This binder is a small helical protein of 73 residues, set against the SWIM-type domain-containing protein from a Thermoprotei archaeon. SWIM domains are known as zinc-binding modules. Structures and outcomes alike are computed, not measured: each effect comes from comparing how a structure prediction model scores the interface before and after a change.

Target sequence: MEREACTTLSQISEDALRLALAKLRARFRGKSKAWLKRCAKRLKDVQRVDVDSWAVKGRPELGDRYPSYLVRVIDGRYRCSCHSPYRPYAAKRRRSVCSHVGSVVLYRLVKRLGGLGDA
Starting design: NSGEPISEELLKAFLKALLRFLNRNDYKPFKAFLKENKISDELFERLVDEVGRKYHPAKKEEIRAKFKKYKAQ

Computed backbone of the complex, before any changes:
């Protein structure tokens, strides 16, 4: 039945996304609603490359300068290719979690809550 | 190798092997990947350049520094 299959996937995805966004907001309390919306807009652009690594497609309309971004988890900490360890950041940028990282966190939360696979 | 376009399949495989090397500090599987795929020094540099162009120029420096450190082992 078309409705049954669509409803199951759509309902799980919508519920999982709503809960994942709440968890994302709670984890990053200093981030704006606009940042949260950017993370959600990026969700479709996140693909797992390896066990601890994701690629996030770049979007010029979201301010991106590169076609893709690598997000890695190293020693329990997220690192995005837009934050080079070989170049210093301005203090304000060092304190700011980019929406590429936020989108990967959101992706992993949605996958875990929706039962679509490990993140 | 020299002058040929880099296939998407090779670039994806290289990136996976590279990320495992960078994340795990385990050079032996990466060295084996390079030998099995007959990746010359020139092709390696072309692949590294493509990663830097696609993601961020500073990734090239990270890759080269780690490769130099572990190649000497």
């Amino acid at each position: 039945m078309e409705r049954e299959a669509c409803t199951t996937l759509s309902q799980i995805s919508e519920d999982a996304l709503r809960l994942a966004l709440a968890k994302l907001r709670a984890r990053f309390r200093g981030k704006s609603k606009a940042w949260l919306k950017r993370c959600a807009k990026r969700l479709k652009d996140v693909q797992r490359v390896d066990v601890d690594s994701w690629a996030v497609k770049g979007r010029p309309e979201l301010g991106d300068r590169y076609p893709s971004y690598l997000v890695r988890v190293i020693d329990g900490r997220y690192r995005c290719s837009c934050h080079s360890p070989y170049r210093p950041y301005a203090a304000k940028r060092r304190r700011s979690v980019c929406s590429h990282v936020g989108s990967v966190v959101l992706y992993r939360l949605v996958k875990r809550l929706g039962g679509l696979g490990d993140a | 190798n020299s002058g040929e376009p880099i296939s998407e399949e090779l670039l994806k495989a290289f990136l996976k092997a590279l990320l495992r090397f960078l994340n795990r500090n385990d050079y032996k599987p990466f060295k084996a990947f390079l030998k099995e795929n007959k990746i010359s020094d020139e092709l390696f540099e072309r692949l590294v350049d493509e990663v830097g162009r696609k993601y961020h120029p500073a990734k090239k420096e990270e890759i080269r520094a780690k490769f130099k450190k572990y190649k000497a082992q």

The starting design lies across several strands of the target and the loops beside them. On the binder's helix 1, Leu15 and Leu19 rest against target Val49 and Leu70, Arg20 forms a salt bridge with target Asp50, and Asn23 hydrogen-bonds to target Ser53 and Arg72. At the end of helix 3, the backbone of Lys54 pairs with the backbone of target Ser68, and Tyr55 covers Ser68, Tyr69 and Leu70. His56, in the loop that follows, and Pro57, which opens helix 4, both sit on target Tyr66. Further along helix 4, Lys59 lies near target Arg72, and Glu62 forms a salt bridge with that same arginine. This design is the first parent.

## Mutant 1: positions 22, 56 and 59

The replacements are Leu22Phe, His56Phe and Lys59Glu. In the parent, Leu22 only grazes target Arg72, His56 lies against Tyr66 and Ser81, and Lys59 touches Ser81 while holding its positive charge close to that of Arg72.

Leu22Phe/His56Phe/Lys59Glu: a worse binder, by prediction. The parent stays. The model settles on no reliable pose for the mutant, so its contacts can't be read. An acid near Arg72 looks sensible on charge alone, and the contacts don't show which replacement does the harm.

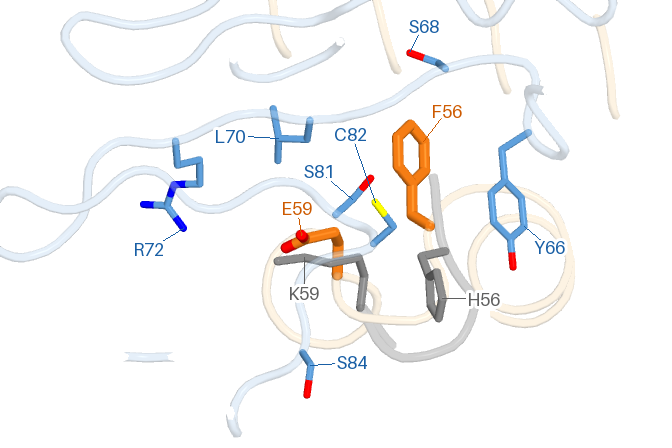
His56Phe and Lys59Glu near target Tyr66, Arg72 and Ser81, with old side chains in gray, new ones in orange and target residues in blue. The close-ups each come from a single predicted structure, whose polar contacts are dashed; the text counts only contacts that most of the models share.

## Mutant 2: positions 58 and 62

Here Ala58Leu and Glu62Ile are made together, both on helix 4. Ala58 has slight contact with target Ser84 and Tyr86, while Glu62 holds the salt bridge with Arg72.

Following Ala58Leu/Glu62Ile, the target is predicted to be bound worse than by the parent, which is kept. The new pose is too uncertain to interpret. A likely factor is that isoleucine, having no charge, cannot pair with Arg72.

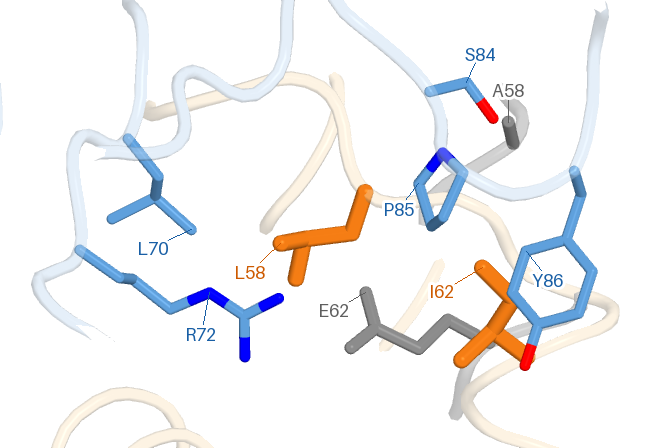
Glu62Ile and Ala58Leu, laid onto the earlier design's pose, near target Arg72, Ser84 and Tyr86.

## Mutant 3: positions 19 and 62

The replacements are Leu19Phe and Glu62Leu. Leu19 sits on helix 1 against target Val49, Leu70 and Arg72; Glu62 is again the salt-bridge partner of Arg72.

The modeled complex suggests that Leu19Phe/Glu62Leu, versus the parent, loosens binding to the target. The parent carries on. No dependable contacts emerge for the new side chains. Leucine also lacks the charge to answer Arg72, which may contribute, but the larger ring at position 19 could matter as well.

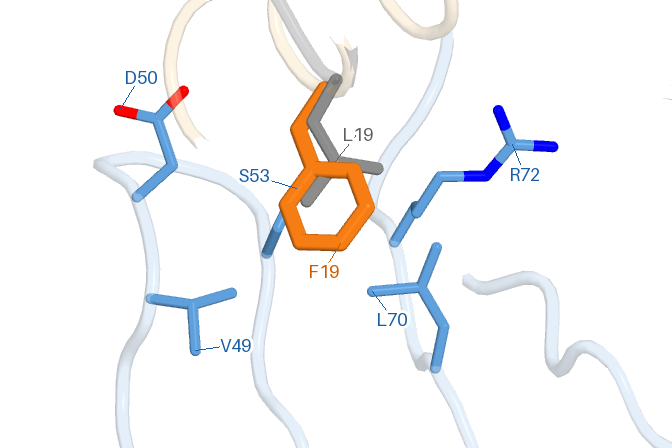
Leu19Phe near target Val49, Leu70 and Arg72.

## Mutant 4: positions 54, 55 and 65

Lys54Gln, Tyr55Phe and Ala65Arg come together. Lys54 lies against target Ser68 and pairs with it backbone to backbone. Tyr55 covers Ser68, Tyr69 and Leu70, and Ala65, far along helix 4, makes light contact with Tyr86.

Lys54Gln/Tyr55Phe/Ala65Arg: a worse binder, as predicted, so the parent is unchanged. The interface of this mutant is not modeled confidently. Tyr55Phe removes only a hydroxyl, but with three replacements at once the cause stays open.

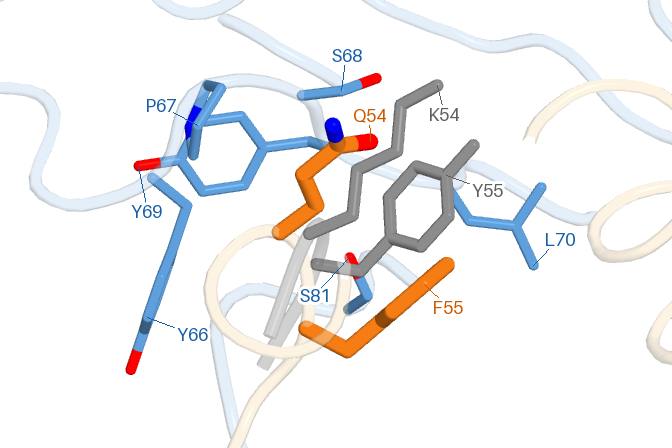
Tyr55Phe and Lys54Gln near target Tyr66, Ser68, Tyr69 and Leu70.

## Mutant 5: positions 55, 56 and 57

Three neighbors change: Tyr55Asn, His56Trp and Pro57Ile. In the parent, Tyr55 covers target Ser68, Tyr69 and Leu70, His56 touches Tyr66 and Ser81, and Pro57 rests on Tyr66.

After Tyr55Asn/His56Trp/Pro57Ile, the target is expected to be bound less well than by the parent, which remains in place. Again the pose is unreliable. Asparagine is smaller and more polar than tyrosine, so it probably covers Leu70 poorly, though the other two replacements may share the blame.

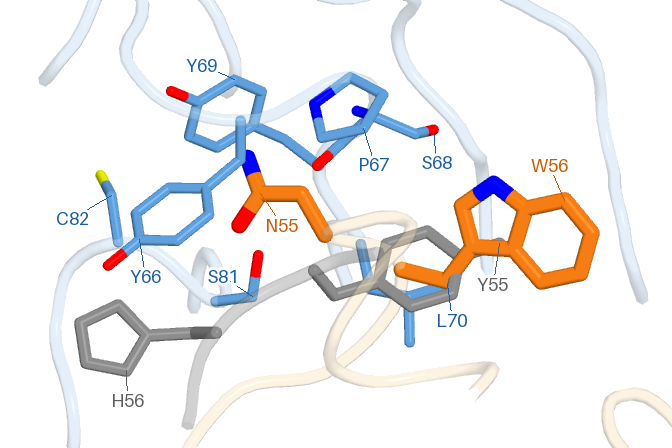
His56Trp and Tyr55Asn, laid onto the earlier design's pose, near target Tyr66, Ser68, Leu70 and Ser81.

## Mutant 6: positions 16, 31 and 59

The replacements are Lys16Arg, Lys31Arg and Lys59Leu. Lys16, on helix 1, has marginal contact with target Val49 and Asp50. Lys31, on helix 2, has no steady contact with the target. Lys59 touches Ser81, with its charge close to that of Arg72.

The modeled complex suggests that Lys16Arg/Lys31Arg/Lys59Leu, versus the parent, tightens binding to the target by a large margin. This mutant becomes the new parent. Arg16 now hydrogen-bonds to the backbone of Val49 and forms a salt bridge with Asp50, while Leu59 sits on Leu70 and Ser81. Arg31 still touches nothing steadily. Part of the gain probably comes from removing a positive charge beside Arg72 and placing a greasy side chain on Leu70.

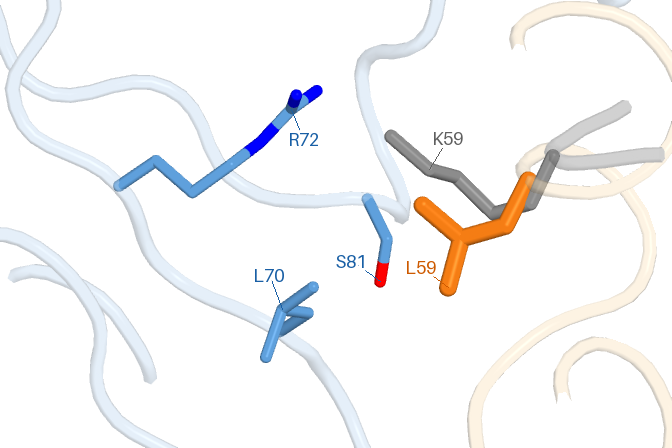
Lys59Leu near target Leu70, Arg72 and Ser81.

## Mutant 7: positions 16, 19 and 20

On helix 1, Arg16Tyr, Leu19Glu and Arg20Leu are made at once. Arg16 and Arg20 both form salt bridges with target Asp50, and Arg16 also bonds to the backbone of Val49. Leu19 lies among Val49, Ser53, Leu70 and Arg72.

Arg16Tyr/Leu19Glu/Arg20Leu: a far worse binder, in the model's prediction. The parent from mutant 6 stands. No trustworthy pose is available. The likely trouble is charge: two positive partners of Asp50 vanish, and an acid enters a largely nonpolar contact.

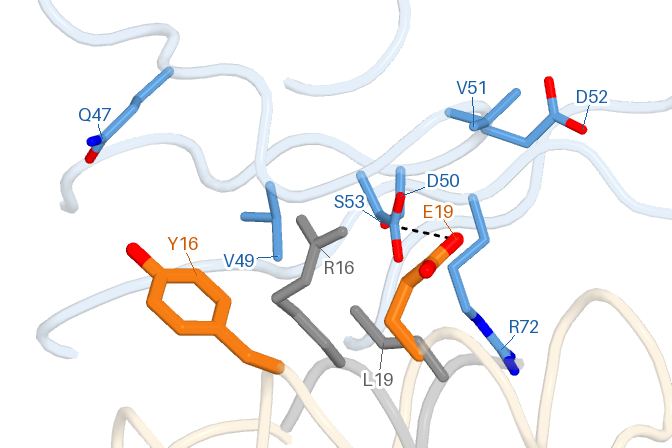
Leu19Glu and Arg16Tyr near target Val49, Asp50, Ser53 and Arg72.

## Mutant 8: positions 19 and 54

Leu19Ala is paired with Lys54Arg. Leu19 touches target Val49, Ser53, Leu70 and Arg72; Lys54 has only light contact with Pro67 and Ser68.

Following Leu19Ala/Lys54Arg, the target is predicted to be bound worse than by the parent, which is retained. This time the contacts are readable. Ala19 keeps faint contact with Val49 and Ser53 and loses Leu70 and Arg72. Arg54 pairs with Ser68 through its backbone, and Asn23 trades its hydrogen bond with Arg72 for one to the backbone of Asp52. Alanine is probably too small to fill leucine's place.

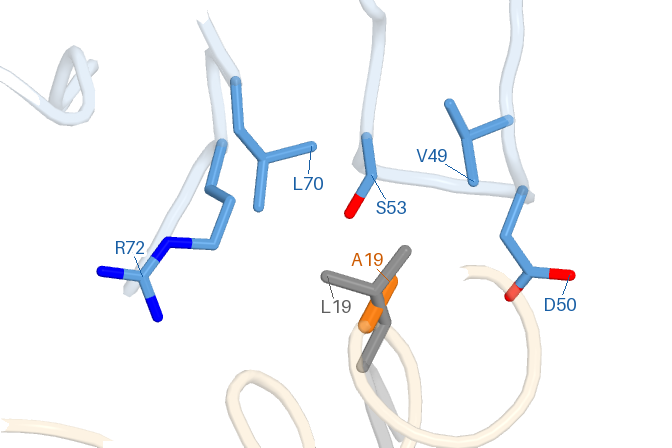
Leu19Ala near target Val49, Ser53, Leu70 and Arg72.

## Mutant 9: positions 20, 54 and 61

The replacements are Arg20Val, Lys54Phe and Glu61Thr. Arg20 forms a salt bridge with target Asp50, Lys54 lightly touches Pro67 and Ser68, and Glu61 brushes Tyr86.

The modeled complex suggests that Arg20Val/Lys54Phe/Glu61Thr, versus the parent, leaves binding to the target about the same. With no clear gain, the parent is kept. Phe54 lies against Pro67 and Ser68 and pairs with Ser68 through its backbone, while Thr61 has no steady contact. Val20 and Arg16 both lose their salt bridges with Asp50, but the binder's Arg24 gains one. Leu19 also loses Arg72, and Leu59 loses Ser81. The gains and losses plausibly offset one another.

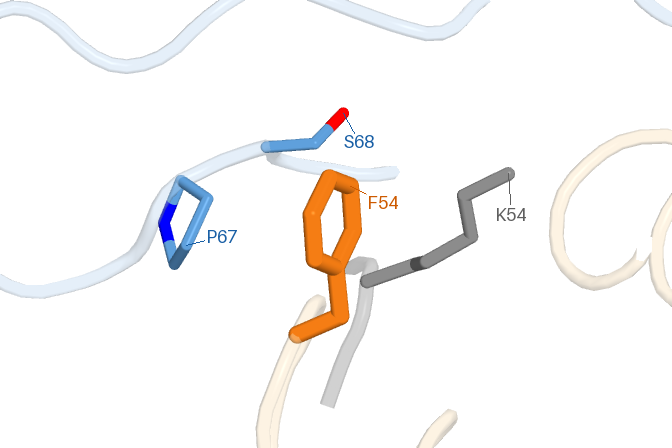
Lys54Phe near target Pro67 and Ser68.

## Mutant 10: positions 19, 55 and 57

Leu19Glu, Tyr55Phe and Pro57Lys are combined. Leu19 touches target Val49, Ser53, Leu70 and Arg72, Tyr55 rests on Ser68, and Pro57 on Tyr66.

Leu19Glu/Tyr55Phe/Pro57Lys: a far worse binder, by prediction, and the parent goes forward unchanged. The model offers no firm pose. A charged glutamate is likely a poor match for Val49 and Leu70, although the other replacements can't be cleared.

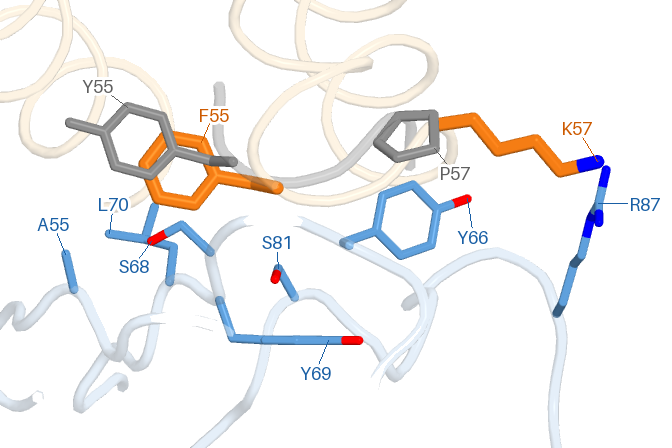
Tyr55Phe and Pro57Lys near target Tyr66, Ser68 and Arg87.

## Mutant 11: positions 22 and 61

The replacements are Leu22Met on helix 1 and Glu61Pro on helix 4. Leu22 has slight contact with target Arg72, and Glu61 with Tyr86.

Following Leu22Met/Glu61Pro, the target is predicted to be bound better than by the parent. This mutant takes over as parent. Met22 and Pro61 touch the same residues as before, just as lightly. Nearby, Asn23 loses its hydrogen bond to Arg72 and settles against Ile74. These small shifts don't explain the gain.

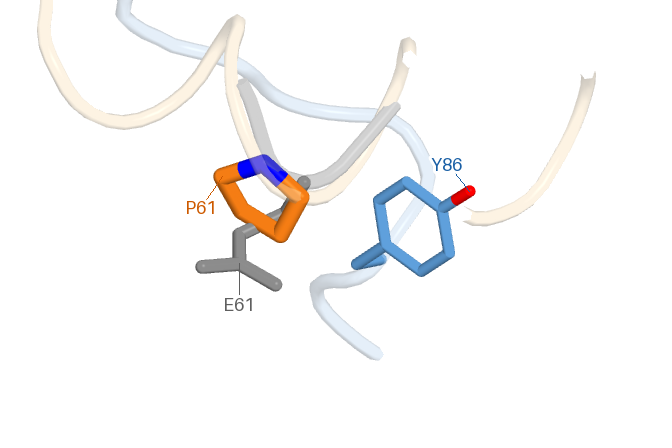
Glu61Pro near target Tyr86.

## Mutant 12: positions 54, 55 and 62

Lys54Tyr, Tyr55Asn and Glu62Asp are made together. Lys54 lightly touches target Pro67 and Ser68. Tyr55 lies against Ala55 and Ser68, and Glu62 pairs with Arg72 while also resting on Tyr86.

The modeled complex suggests that Lys54Tyr/Tyr55Asn/Glu62Asp, versus the parent, loosens binding to the target greatly. The parent from mutant 11 stays. The new contacts are not resolved. Aspartate keeps the negative charge but is shorter, so it may reach Arg72 less well; the loss of Tyr55 is an equally fair suspect.

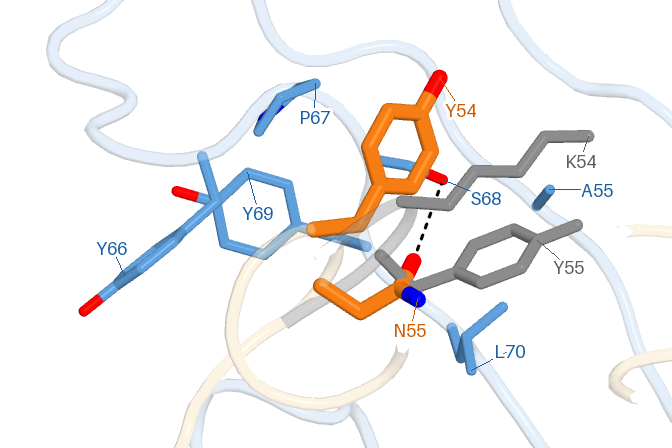
Tyr55Asn and Lys54Tyr near target Ala55, Pro67 and Ser68.

## Mutant 13: positions 19 and 62

Leu19Ile joins Glu62Arg. Leu19 sits among target Val49, Ser53, Leu70 and Arg72, and Glu62 pairs with Arg72 and touches Tyr86.

Leu19Ile/Glu62Arg: a far worse binder, as predicted, leaving the parent in place. No pose can be relied on. Arginine at position 62 would set like charges against each other at Arg72, which probably weighs more than the modest change from leucine to isoleucine.

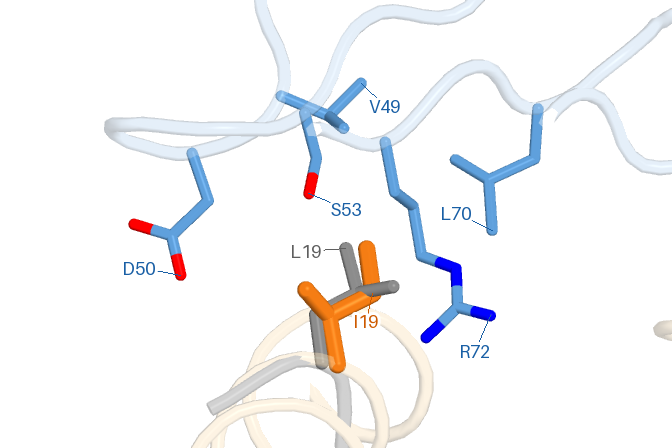
Leu19Ile near target Val49, Ser53, Leu70 and Arg72.

## Mutant 14: positions 49 and 61

Asp49Glu, on helix 3, is combined with Pro61Glu, which restores the original residue at 61. Asp49 has no steady contact with the target, and Pro61 grazes Tyr86.

After Asp49Glu/Pro61Glu, the target is expected to be bound less well than by the parent, which is kept. Glu49 still makes no steady contact, and Glu61 still grazes Tyr86. Around them, Asn23 loses Ile74, Tyr55 loses Ala55 and Ala65 loses Tyr86. The outcome fits this thinning of contacts, but what causes the thinning is unclear.

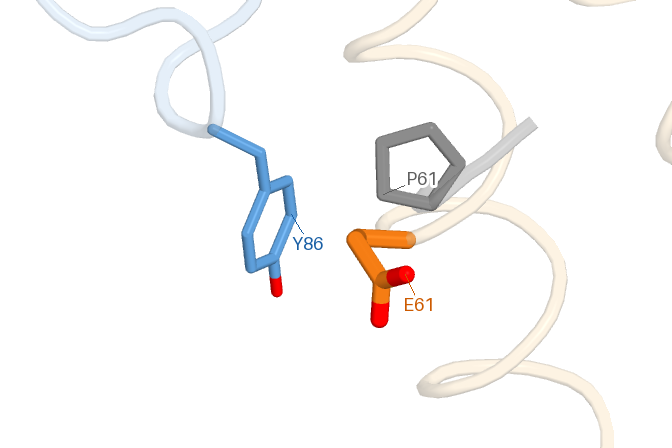
Pro61Glu near target Tyr86.

## Mutant 15: positions 15 and 62

The replacements are Leu15Ile and Glu62Arg. Leu15 lies against target Val49; Glu62 pairs with Arg72 and rests on Tyr86.

The modeled complex suggests that Leu15Ile/Glu62Arg, versus the parent, loosens binding to the target by a wide margin. The parent is unchanged. The pose is again uncertain. Repulsion between Arg62 and target Arg72 is the likeliest reason, since leucine and isoleucine are so alike.

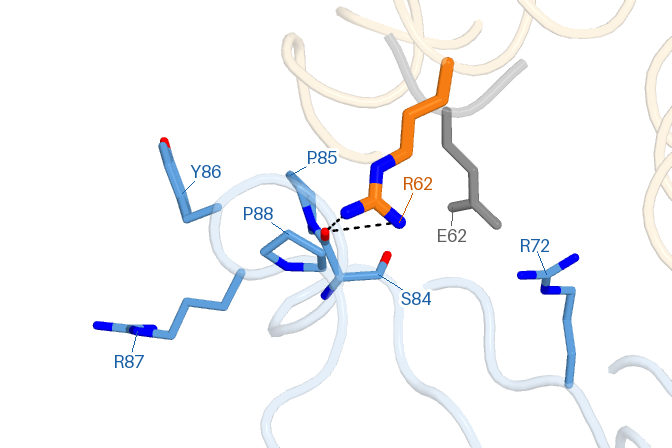
Glu62Arg near target Arg72, Tyr86 and Arg87.

## Mutant 16: positions 24 and 62

Arg24Leu and Glu62Pro are made together. Arg24, on helix 1, lightly touches target Val51, and Glu62 holds Arg72 and Tyr86.

Arg24Leu/Glu62Pro: a far worse binder, in the model's prediction, so the parent remains. No contacts can be assigned with confidence. Proline removes the charge that pairs with Arg72 and tends to disturb a helix, which probably hurts, though the loss of Arg24 may add to it.

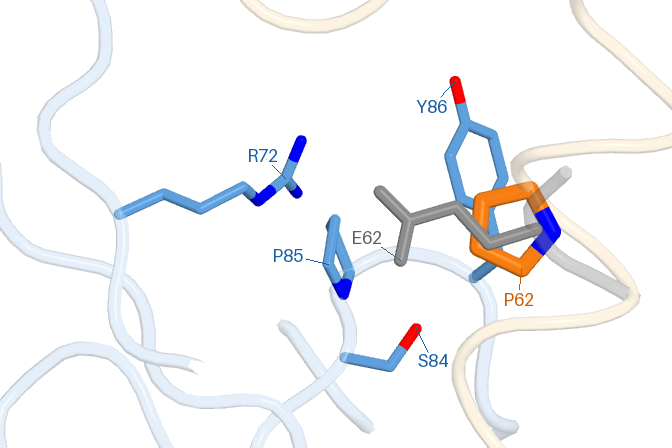
Glu62Pro near target Arg72, Ser84 and Tyr86.

## Mutant 17: positions 56 and 61

His56Glu comes with Pro61Ala. His56 touches target Tyr66, Tyr69, Ser81 and Cys82, while Pro61 grazes Tyr86.

Following His56Glu/Pro61Ala, the target is predicted to be bound far worse than by the parent, which is retained. Glu56 keeps Tyr66 and Ser81 and gains a salt bridge with Arg87, but no longer touches Tyr69 or Cys82. Ala61 rests more fully on Tyr86, and Leu59 loses Ser81. The new charge pair apparently doesn't repay the lost contacts.

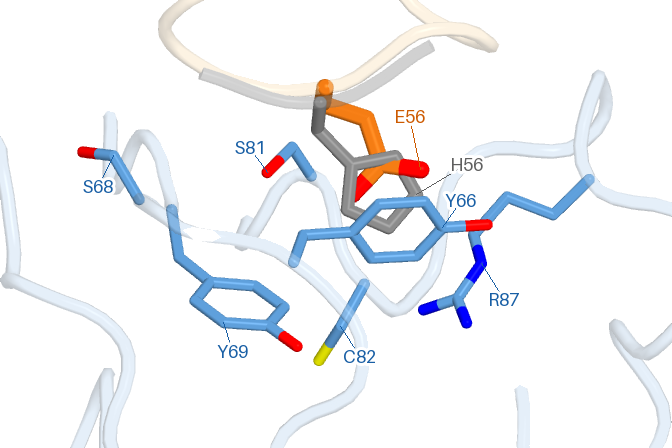
His56Glu near target Tyr66, Tyr69, Ser81, Cys82 and Arg87.

## Mutant 18: positions 12 and 39

The replacements are Lys12Leu on helix 1 and Ile39Val in a loop. Neither residue has steady contact with the target.

The modeled complex suggests that Lys12Leu/Ile39Val, versus the parent, tightens binding to the target. Both replacements are carried forward. Leu12 and Val39 still make no steady contact. Elsewhere, Arg16 settles against Asp50 and Asn23 regains its hydrogen bond to Arg72, while Leu19 gives up Val49 and Leu70. The contacts don't account for the gain; an effect on the binder's own fold is possible but not shown.

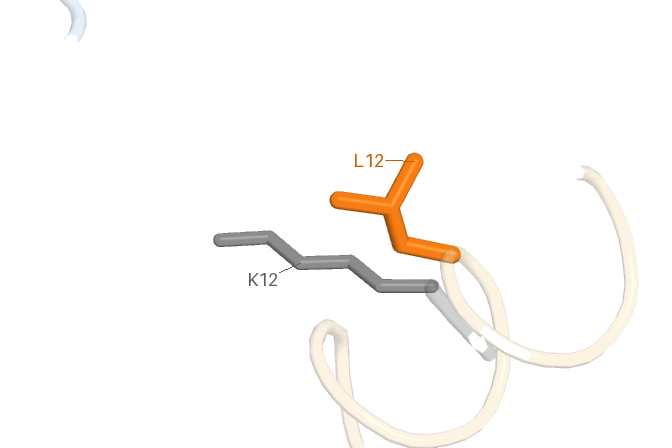
Lys12Leu on helix 1, with no target residue close enough to be drawn.

## The final design

Mutant 18 is the overall best, and its binding is predicted to be far better than the starting design's. It carries Lys12Leu, Lys16Arg, Leu22Met, Lys31Arg, Ile39Val, Lys59Leu and Glu61Pro.

Final design: NSGEPISEELLLAFLRALLRFMNRNDYKPFRAFLKENKVSDELFERLVDEVGRKYHPALKPEIRAKFKKYKAQ

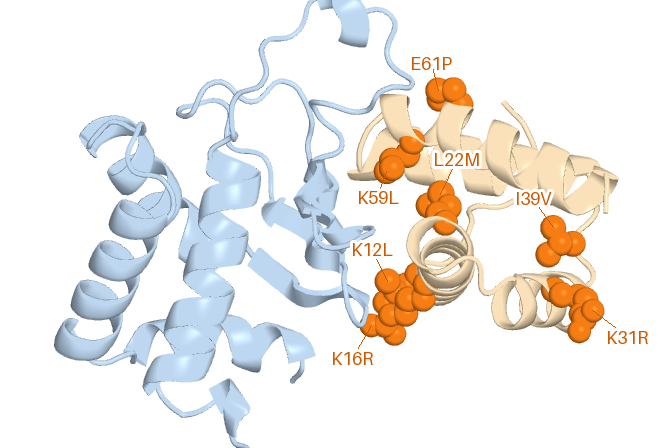
The whole final complex, with the target in pale blue, the binder in pale orange and the side chains that differ from the start as orange spheres.

## What this target wants from a binder

Target Arg72 wants a negative partner. The predictions favor glutamate at binder position 62: isoleucine, leucine, aspartate, arginine and proline all appear only in mutants predicted to be weaker, though always alongside another replacement. At position 59, close to the same arginine, they favor leucine over lysine, again as part of a group.

Target Asp50 wants positive charge from helix 1. Arg16 and Arg20 supply it, and Arg24 pairs with neighboring Asp52 in the final model. No single arginine is proven essential, since Arg20Val sits in a mutant predicted to bind about as well as its parent.

Between these charges, position 19 favors leucine. Phenylalanine, alanine, isoleucine and glutamate all accompany predicted losses, so an acid or a poorly fitting side chain is best avoided there.

Around target Tyr66 and Ser68, the predictions favor keeping Tyr55, His56 and Pro57, as every mutant that changes them is predicted to be weaker. Position 54 looks more tolerant, and phenylalanine is acceptable there in one combination. Proline at 61, beside Tyr86, belongs to a favored pair, but its own share is unknown.

Finally, replacements away from the interface, such as those at 12 and 39, can accompany a predicted gain that contacts alone don't explain.